Target, diaminopimelate epimerase from Actinomycetota: MRSPFGPCRRSRSGGRSWTGWPRDRAGRTSSGYRGAVSYPILKGHGTENDFVLLPDPDLHLHGELPAERVRALCDRRAGLGGDGVLRVVRARWVEGADPSAEWFMDYRNADGSIAEMCGNGIRVFARYLATEGLVDAAAPVPVATRDGLKTVVFAGGDPEGEISVDMGVPKLLGDTSVSVEEHRWDATGVDMGNPHAVAFVDSLEPAGPVGSLLEEPVFDRELYPSGVNVEFVVPVGPGHVAMRVHERGSGETRSCGTGACAVAVAAALRDGRSPDAGGETVGYDVDLPGGRLHIDWTAEGRIVMTGPAVLVARGESSL

Starting design, a 65-residue minibinder: MGFLSEEDKEAFKEIGKDPEKAEELRRKMPEYLLEARRKGKYKTPEEAIRLFYEFLEKAAEEYRR

A model of the two together, with the target as the first chain:
Amino acid sequence: MRSPFGPCRRSRSGGRSWTGWPRDRAGRTSSGYRGAVSYPILKGHGTENDFVLLPDPDLHLHGELPAERVRALCDRRAGLGGDGVLRVVRARWVEGADPSAEWFMDYRNADGSIAEMCGNGIRVFARYLATEGLVDAAAPVPVATRDGLKTVVFAGGDPEGEISVDMGVPKLLGDTSVSVEEHRWDATGVDMGNPHAVAFVDSLEPAGPVGSLLEEPVFDRELYPSGVNVEFVVPVGPGHVAMRVHERGSGETRSCGTGACAVAVAAALRDGRSPDAGGETVGYDVDLPGGRLHIDWTAEGRIVMTGPAVLVARGESSL
Amino acid sequence: MGFLSEEDKEAFKEIGKDPEKAEELRRKMPEYLLEARRKGKYKTPEEAIRLFYEFLEKAAEEYRR
């Protein structure tokens, strides 16, 4: 029933040419590890979207980090557990990484697929960097990702403060509808790099019309040929909504960062507010099962997402 | 996803090919932004992000001379 996955993967075809694992001076095989060799790990989350962090600045510890290795790390019974992996790599080792960033976030989904970016994951990644003294939280921090350069900002310049992320520009996909069993709602289409359908409903209760979300809501395949993330939203107060989400390929999750962004856009439009209309930043608090995110739709048309990041544990593993 | 012009993006691609210039960029960036914060030039995350991209624009312009 419950899905541990975070935001959607960028590519399902994931495959690439592979020429073999190096046998380095430590004698590691193509799997990257011998039994007794241990390596540092951390566990953290952003609004309960959780990650295994692998510090590996110079690419000495984990080789190519193949999909089966990621699945093993993320396995909640046999592994460390997580919605994904965040490998911490110096950007100079990554061809094409933006030169303004020292650090590259090597993000992998729990199923081992490669994804470009994750708004919850990047907050956890940034918290790690600041806590380790690898960046100065007092200034904006650039992070290289497969989705290009991302900039994060710590509230008050405090390494323990909430973290703001530039999530880019939303694209409106037009009006649509979604259904769960016999219940149908109008929905707003929003793209945040991945597709969303946002429906305002009367109740989020599991016993109500939205239900358990064990099954994928029905949606317009013409508008969303590759699937969609469906958000169900109730107003809480001025500038404040609550949501549940069914993520494509994953099911209901406890937090979807791009989903919260899409919800804030739809809420702003519903309330007759947008940066184009008023020329001012529009903000919403968005409650998710995993916590609260604050979303600003800026006067310049960009989305800035602010939320917590928690490092739960650190240690070593030989998995 | 960024504020940068295509001309500025091309400048940064070229800077990235030169390890010494890339290192200089990374060293100067926090100096600029911390000075701006100290002078009260930004307070919100939106303002901080805007100022960061202004730094990048200036750096690209300086690179092109």

The site combines loops with a strand surface. Binder helices 1 and 2 meet the target loop running from P99 to E102, and helix 2 also covers the target's A138 to P142. Helix 3 lies across target strand residues including L149, T151, V153 and V304, with target E300 and R302 nearby.

Every structure and outcome here is computed, and none rests on a measurement. Each mutant is made from, and compared with, the best design so far, called the template.

## Mutant 1: G2L+R37L

G2L+R37L is predicted to be very harmful to binding, and the template stands. Binder G2 only grazes target R302, whereas R37, in helix 2, hydrogen-bonds to the backbone of target A138 and G156. The mutant cannot be placed reliably. Leucine's side chain cannot make those bonds, a plausible cause, although neither change is tested alone.

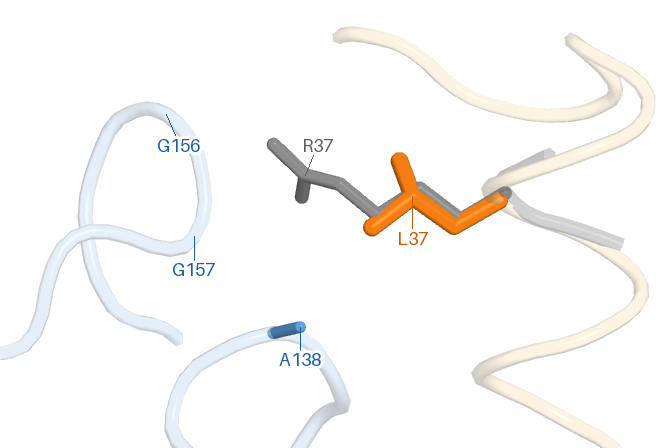
R37L beside target A138, G156 and G157, with the old side chain gray, the new one orange and target residues blue. Dashes in these pictures mark polar contacts in a single prediction; a bond that most other predictions lack is treated as absent in the text.

## Mutant 2: F12L+R26F

The F12L+R26F mutant is predicted to bind far less strongly than the template and is dropped. In the template, F12 of helix 1 rests on target P99, while R26 of helix 2 hydrogen-bonds to that proline's backbone and lies along target S100 to E102. No dependable pose emerges. A rigid ring may fit this loop poorly, but either change could be responsible.

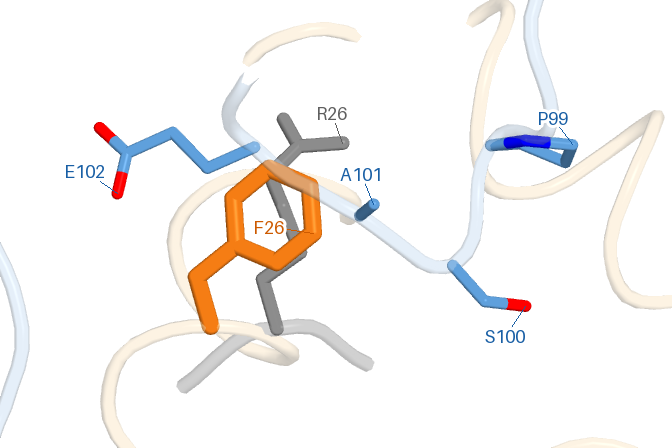
R26F with target P99, S100, A101 and E102.

## Mutant 3: R26L+Y42W

R26L+Y42W leaves the binder's modelled hold tighter, and both changes enter the template. L26 gives up the backbone hydrogen bond but still lies against target S100, A101 and E102. In a binder loop, W42 settles onto target A138, A139 and P140, which tyrosine only brushed. Binder M29 also gains packing against target S100, and R37 against A138. The larger ring plausibly covers the nonpolar patch better, though the credit belongs to the pair.

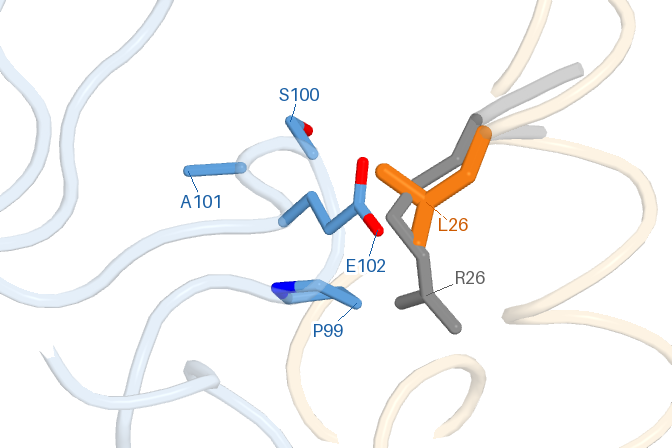
R26L with target P99, S100, A101 and E102.

## Mutant 4: F52T

For predicted binding, F52T is of little consequence, so F52 stays. This helix 3 ring contacts target P142, L149 and T151, while threonine merely skims P140 and T151. Binder R37 and W42 also lose packing around target A138. The contacts do not explain why these losses cost so little.

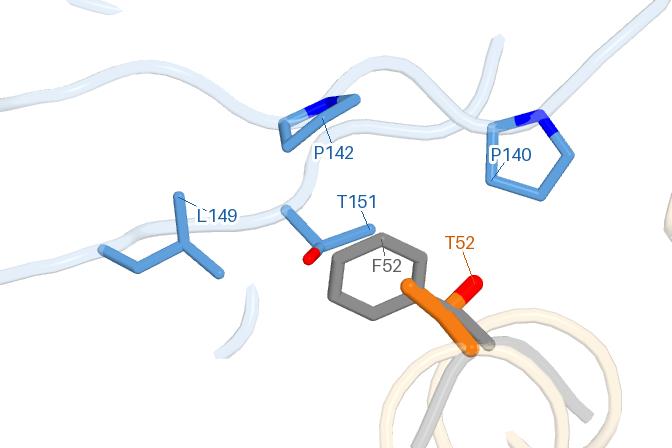
F52T with target P140, P142, L149 and T151.

## Mutant 5: E62A

The E62A mutant is computed to bind far more weakly than the template and is set aside. Binder E62, in helix 3, has no lasting contact with the target, yet the mutant has no trustworthy pose. Interface contacts offer no explanation.

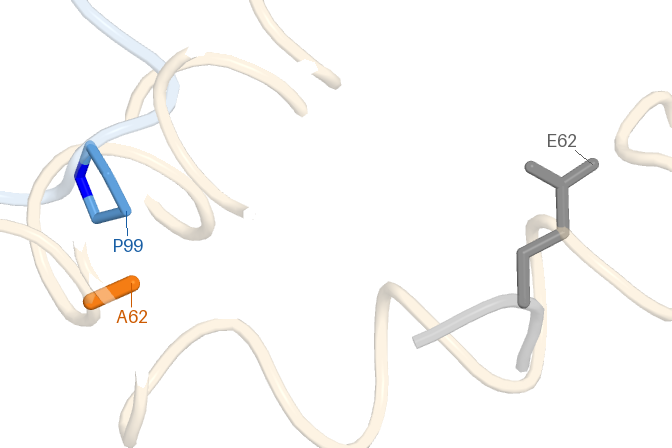
E62A laid onto the earlier design's pose, with target P99.

## Mutant 6: K21L

K21L leaves the predicted hold about as it was and is not kept. Neither lysine nor leucine at this helix 2 position engages the target steadily, so the added nonpolar surface probably has nothing to cover. Binder R37 loses its packing against target A138 at no evident cost.

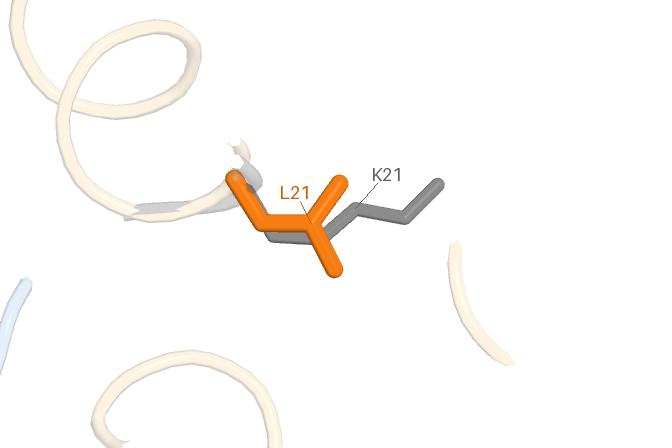
K21L, with no target residue close enough to draw.

## Mutant 7: Y53R

Y53R is expected to harm binding severely, and Y53 stays. The helix 3 tyrosine lightly touches target L149, T151, D166 and R302. Arginine forms a salt bridge with target E300 but also approaches the positive R302. The pose shifts, and binder F3, L25 and R37 lose packing against target R302, P99 and A138, respectively. Repulsion and displacement may outweigh the new bridge.

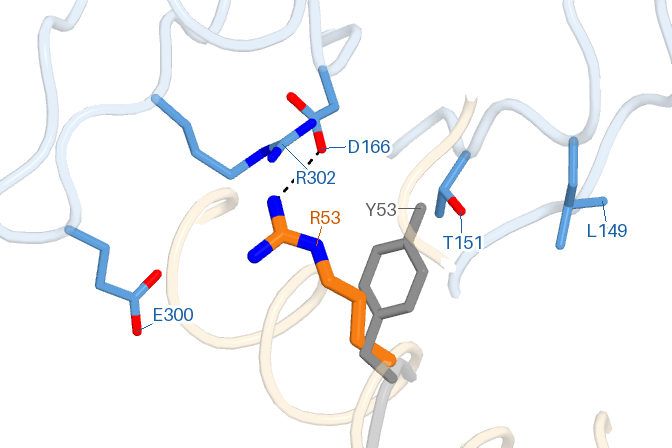
Y53R with target L149, T151, D166, E300 and R302.

## Mutant 8: F12I

The F12I mutant is predicted to bind more strongly and becomes the template. Isoleucine keeps phenylalanine's contact with target P99. Around it, binder L56 gains target S100, while I15 leaves P99 and L25 leaves both. The smaller, beta-branched side chain may let the helices seat differently on this loop, though the contacts alone do not account for the gain.

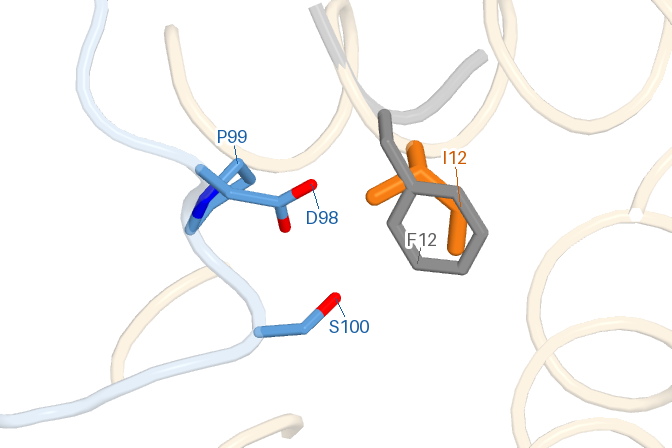
F12I with target D98, P99 and S100.

## Mutant 9: L26V+I49D

L26V+I49D leaves the computed hold far looser, and the template is unchanged. Binder L26 lies along target S100 to E102, and I49, in helix 3, sits against target D166 and V304. The mutant has no reliable placement. Aspartate would put a negative charge beside D166 and remove nonpolar cover from V304, a likely penalty, but valine's shorter reach may also matter.

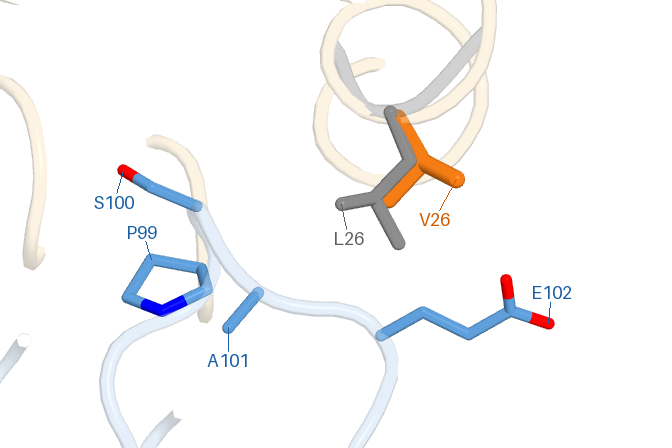
L26V laid onto the earlier design's pose, with target P99 to E102.

## Mutant 10: R65Q

R65Q makes essentially no difference to predicted binding and is not carried forward. Neither side chain at the binder's C-terminus stays in touch with the target, which probably makes this charge dispensable.

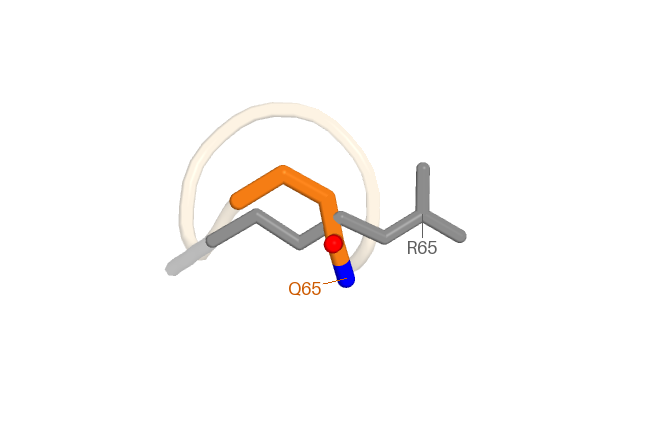
R65Q, with no target residue in drawing range.

## Mutant 11: A22R

The A22R mutant is modelled as binding more strongly and takes over as template. Alanine at this helix 2 position makes no steady contact. Arginine reaches target R92 and P99, packs against both and hydrogen-bonds to the backbone of target A101. These gains appear to outweigh the nearby like charge of R92.

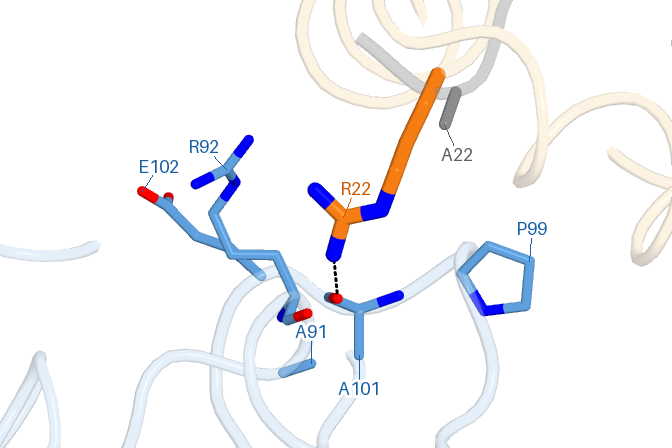
A22R with target A91, R92, P99, A101 and E102.

## Mutant 12: K21L+P30R

K21L+P30R leaves the expected hold much as it was, and neither change is kept. Both helix 2 positions lack persistent target contacts before and after. Binder W42 picks up target V153 without apparent benefit.

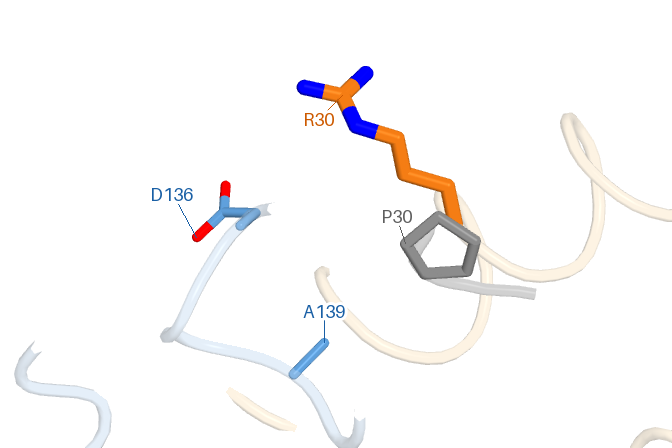
P30R with target D136 and A139.

## Mutant 13: R22K+R37K

R22K+R37K is predicted to harm binding, so both arginines stay. K22 retains target P99 but loses R92 and the A101 hydrogen bond. K37 only grazes target A138, G156 and G157, without arginine's backbone bonds. Binder L26 also loses target E102, while M1 and F3 gain E300. Because charge is conserved, arginine's reach and hydrogen-bonding geometry seem to matter at one or both positions.

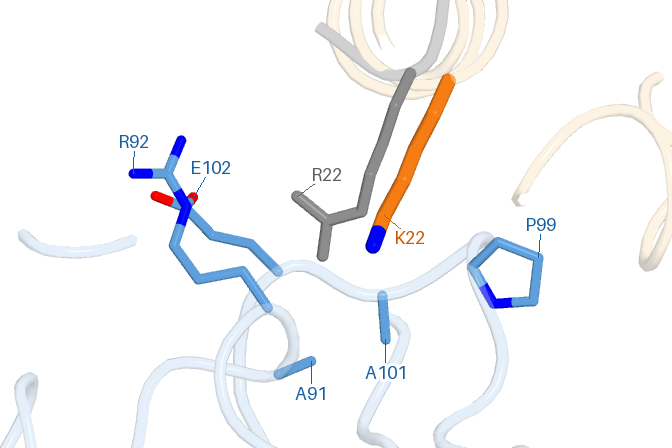
R22K with target A91, R92, P99, A101 and E102.

## Mutant 14: E62A

Made on the template that now carries I12 and R22, the E62A mutant is predicted to bind about as strongly, and E62 stays. Neither residue contacts the target steadily, though binder A48 loses target P140. The earlier large loss does not recur, so it may reflect that template or uncertainty in the prediction.

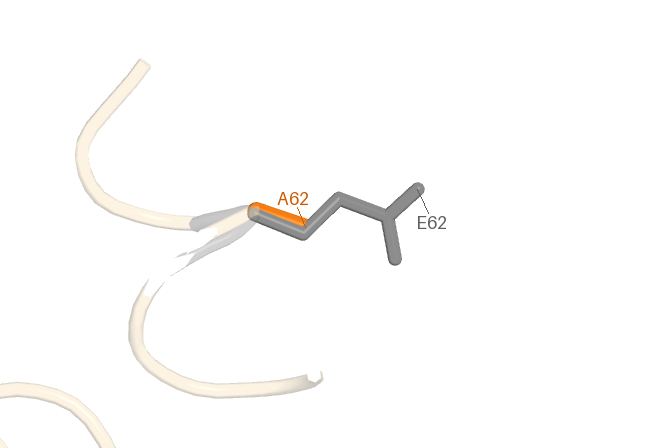
E62A, with no target residue near enough to draw.

## Mutant 15: R65Q

R65Q, now alongside R22, leaves the modelled hold about as it was and is not adopted. Again, neither arginine nor glutamine makes lasting contact with the target.

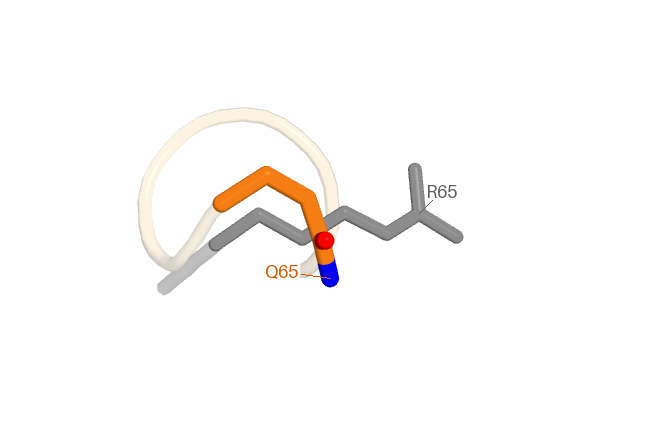
R65Q, with no target residue close enough to show.

## The resulting design

The best design carries F12I+A22R+R26L+Y42W. It is predicted to bind far better than the start, and its interface is modelled with confidence.

Final sequence: MGFLSEEDKEAIKEIGKDPEKREELLRKMPEYLLEARRKGKWKTPEEAIRLFYEFLEKAAEEYRR

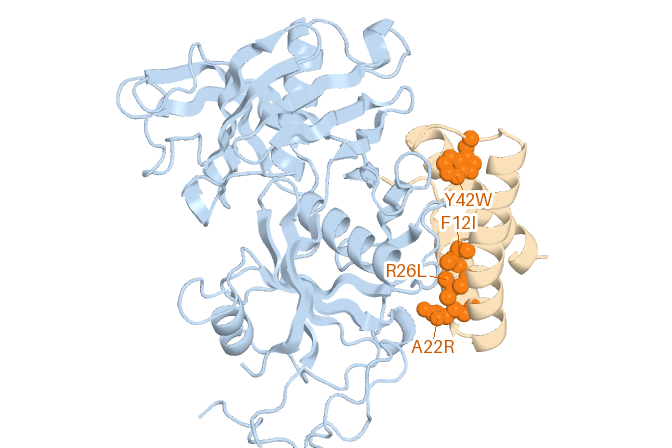
The whole final complex, with the target pale blue, the binder pale orange and side chains that differ from the start as orange spheres.

## What this target wants

At the target's P99 to E102 loop, the predictions favor isoleucine at binder position 12 and an arginine at 22 that reaches the backbone, each supported by a single change. Leucine at 26 is favored together with tryptophan at 42, which covers target A139 and P140. Next to that patch, binder L33 and L34 supply nonpolar contact and R37 bonds to the target backbone. Both mutants that replace R37 fare worse, though each carries a second change.

On the target's strands, the predictions favor keeping a nonpolar side chain at binder position 49 and tyrosine at 53, while 52 tolerates threonine. They argue against arginine at 53, near target R302. With less certainty, since these changes come in pairs, they also disfavor aspartate at 49, phenylalanine or valine at 26, and lysine at 22 and 37. The changes tried at 21, 30, 62 and 65, which lack steady target contacts, bring no predicted gain.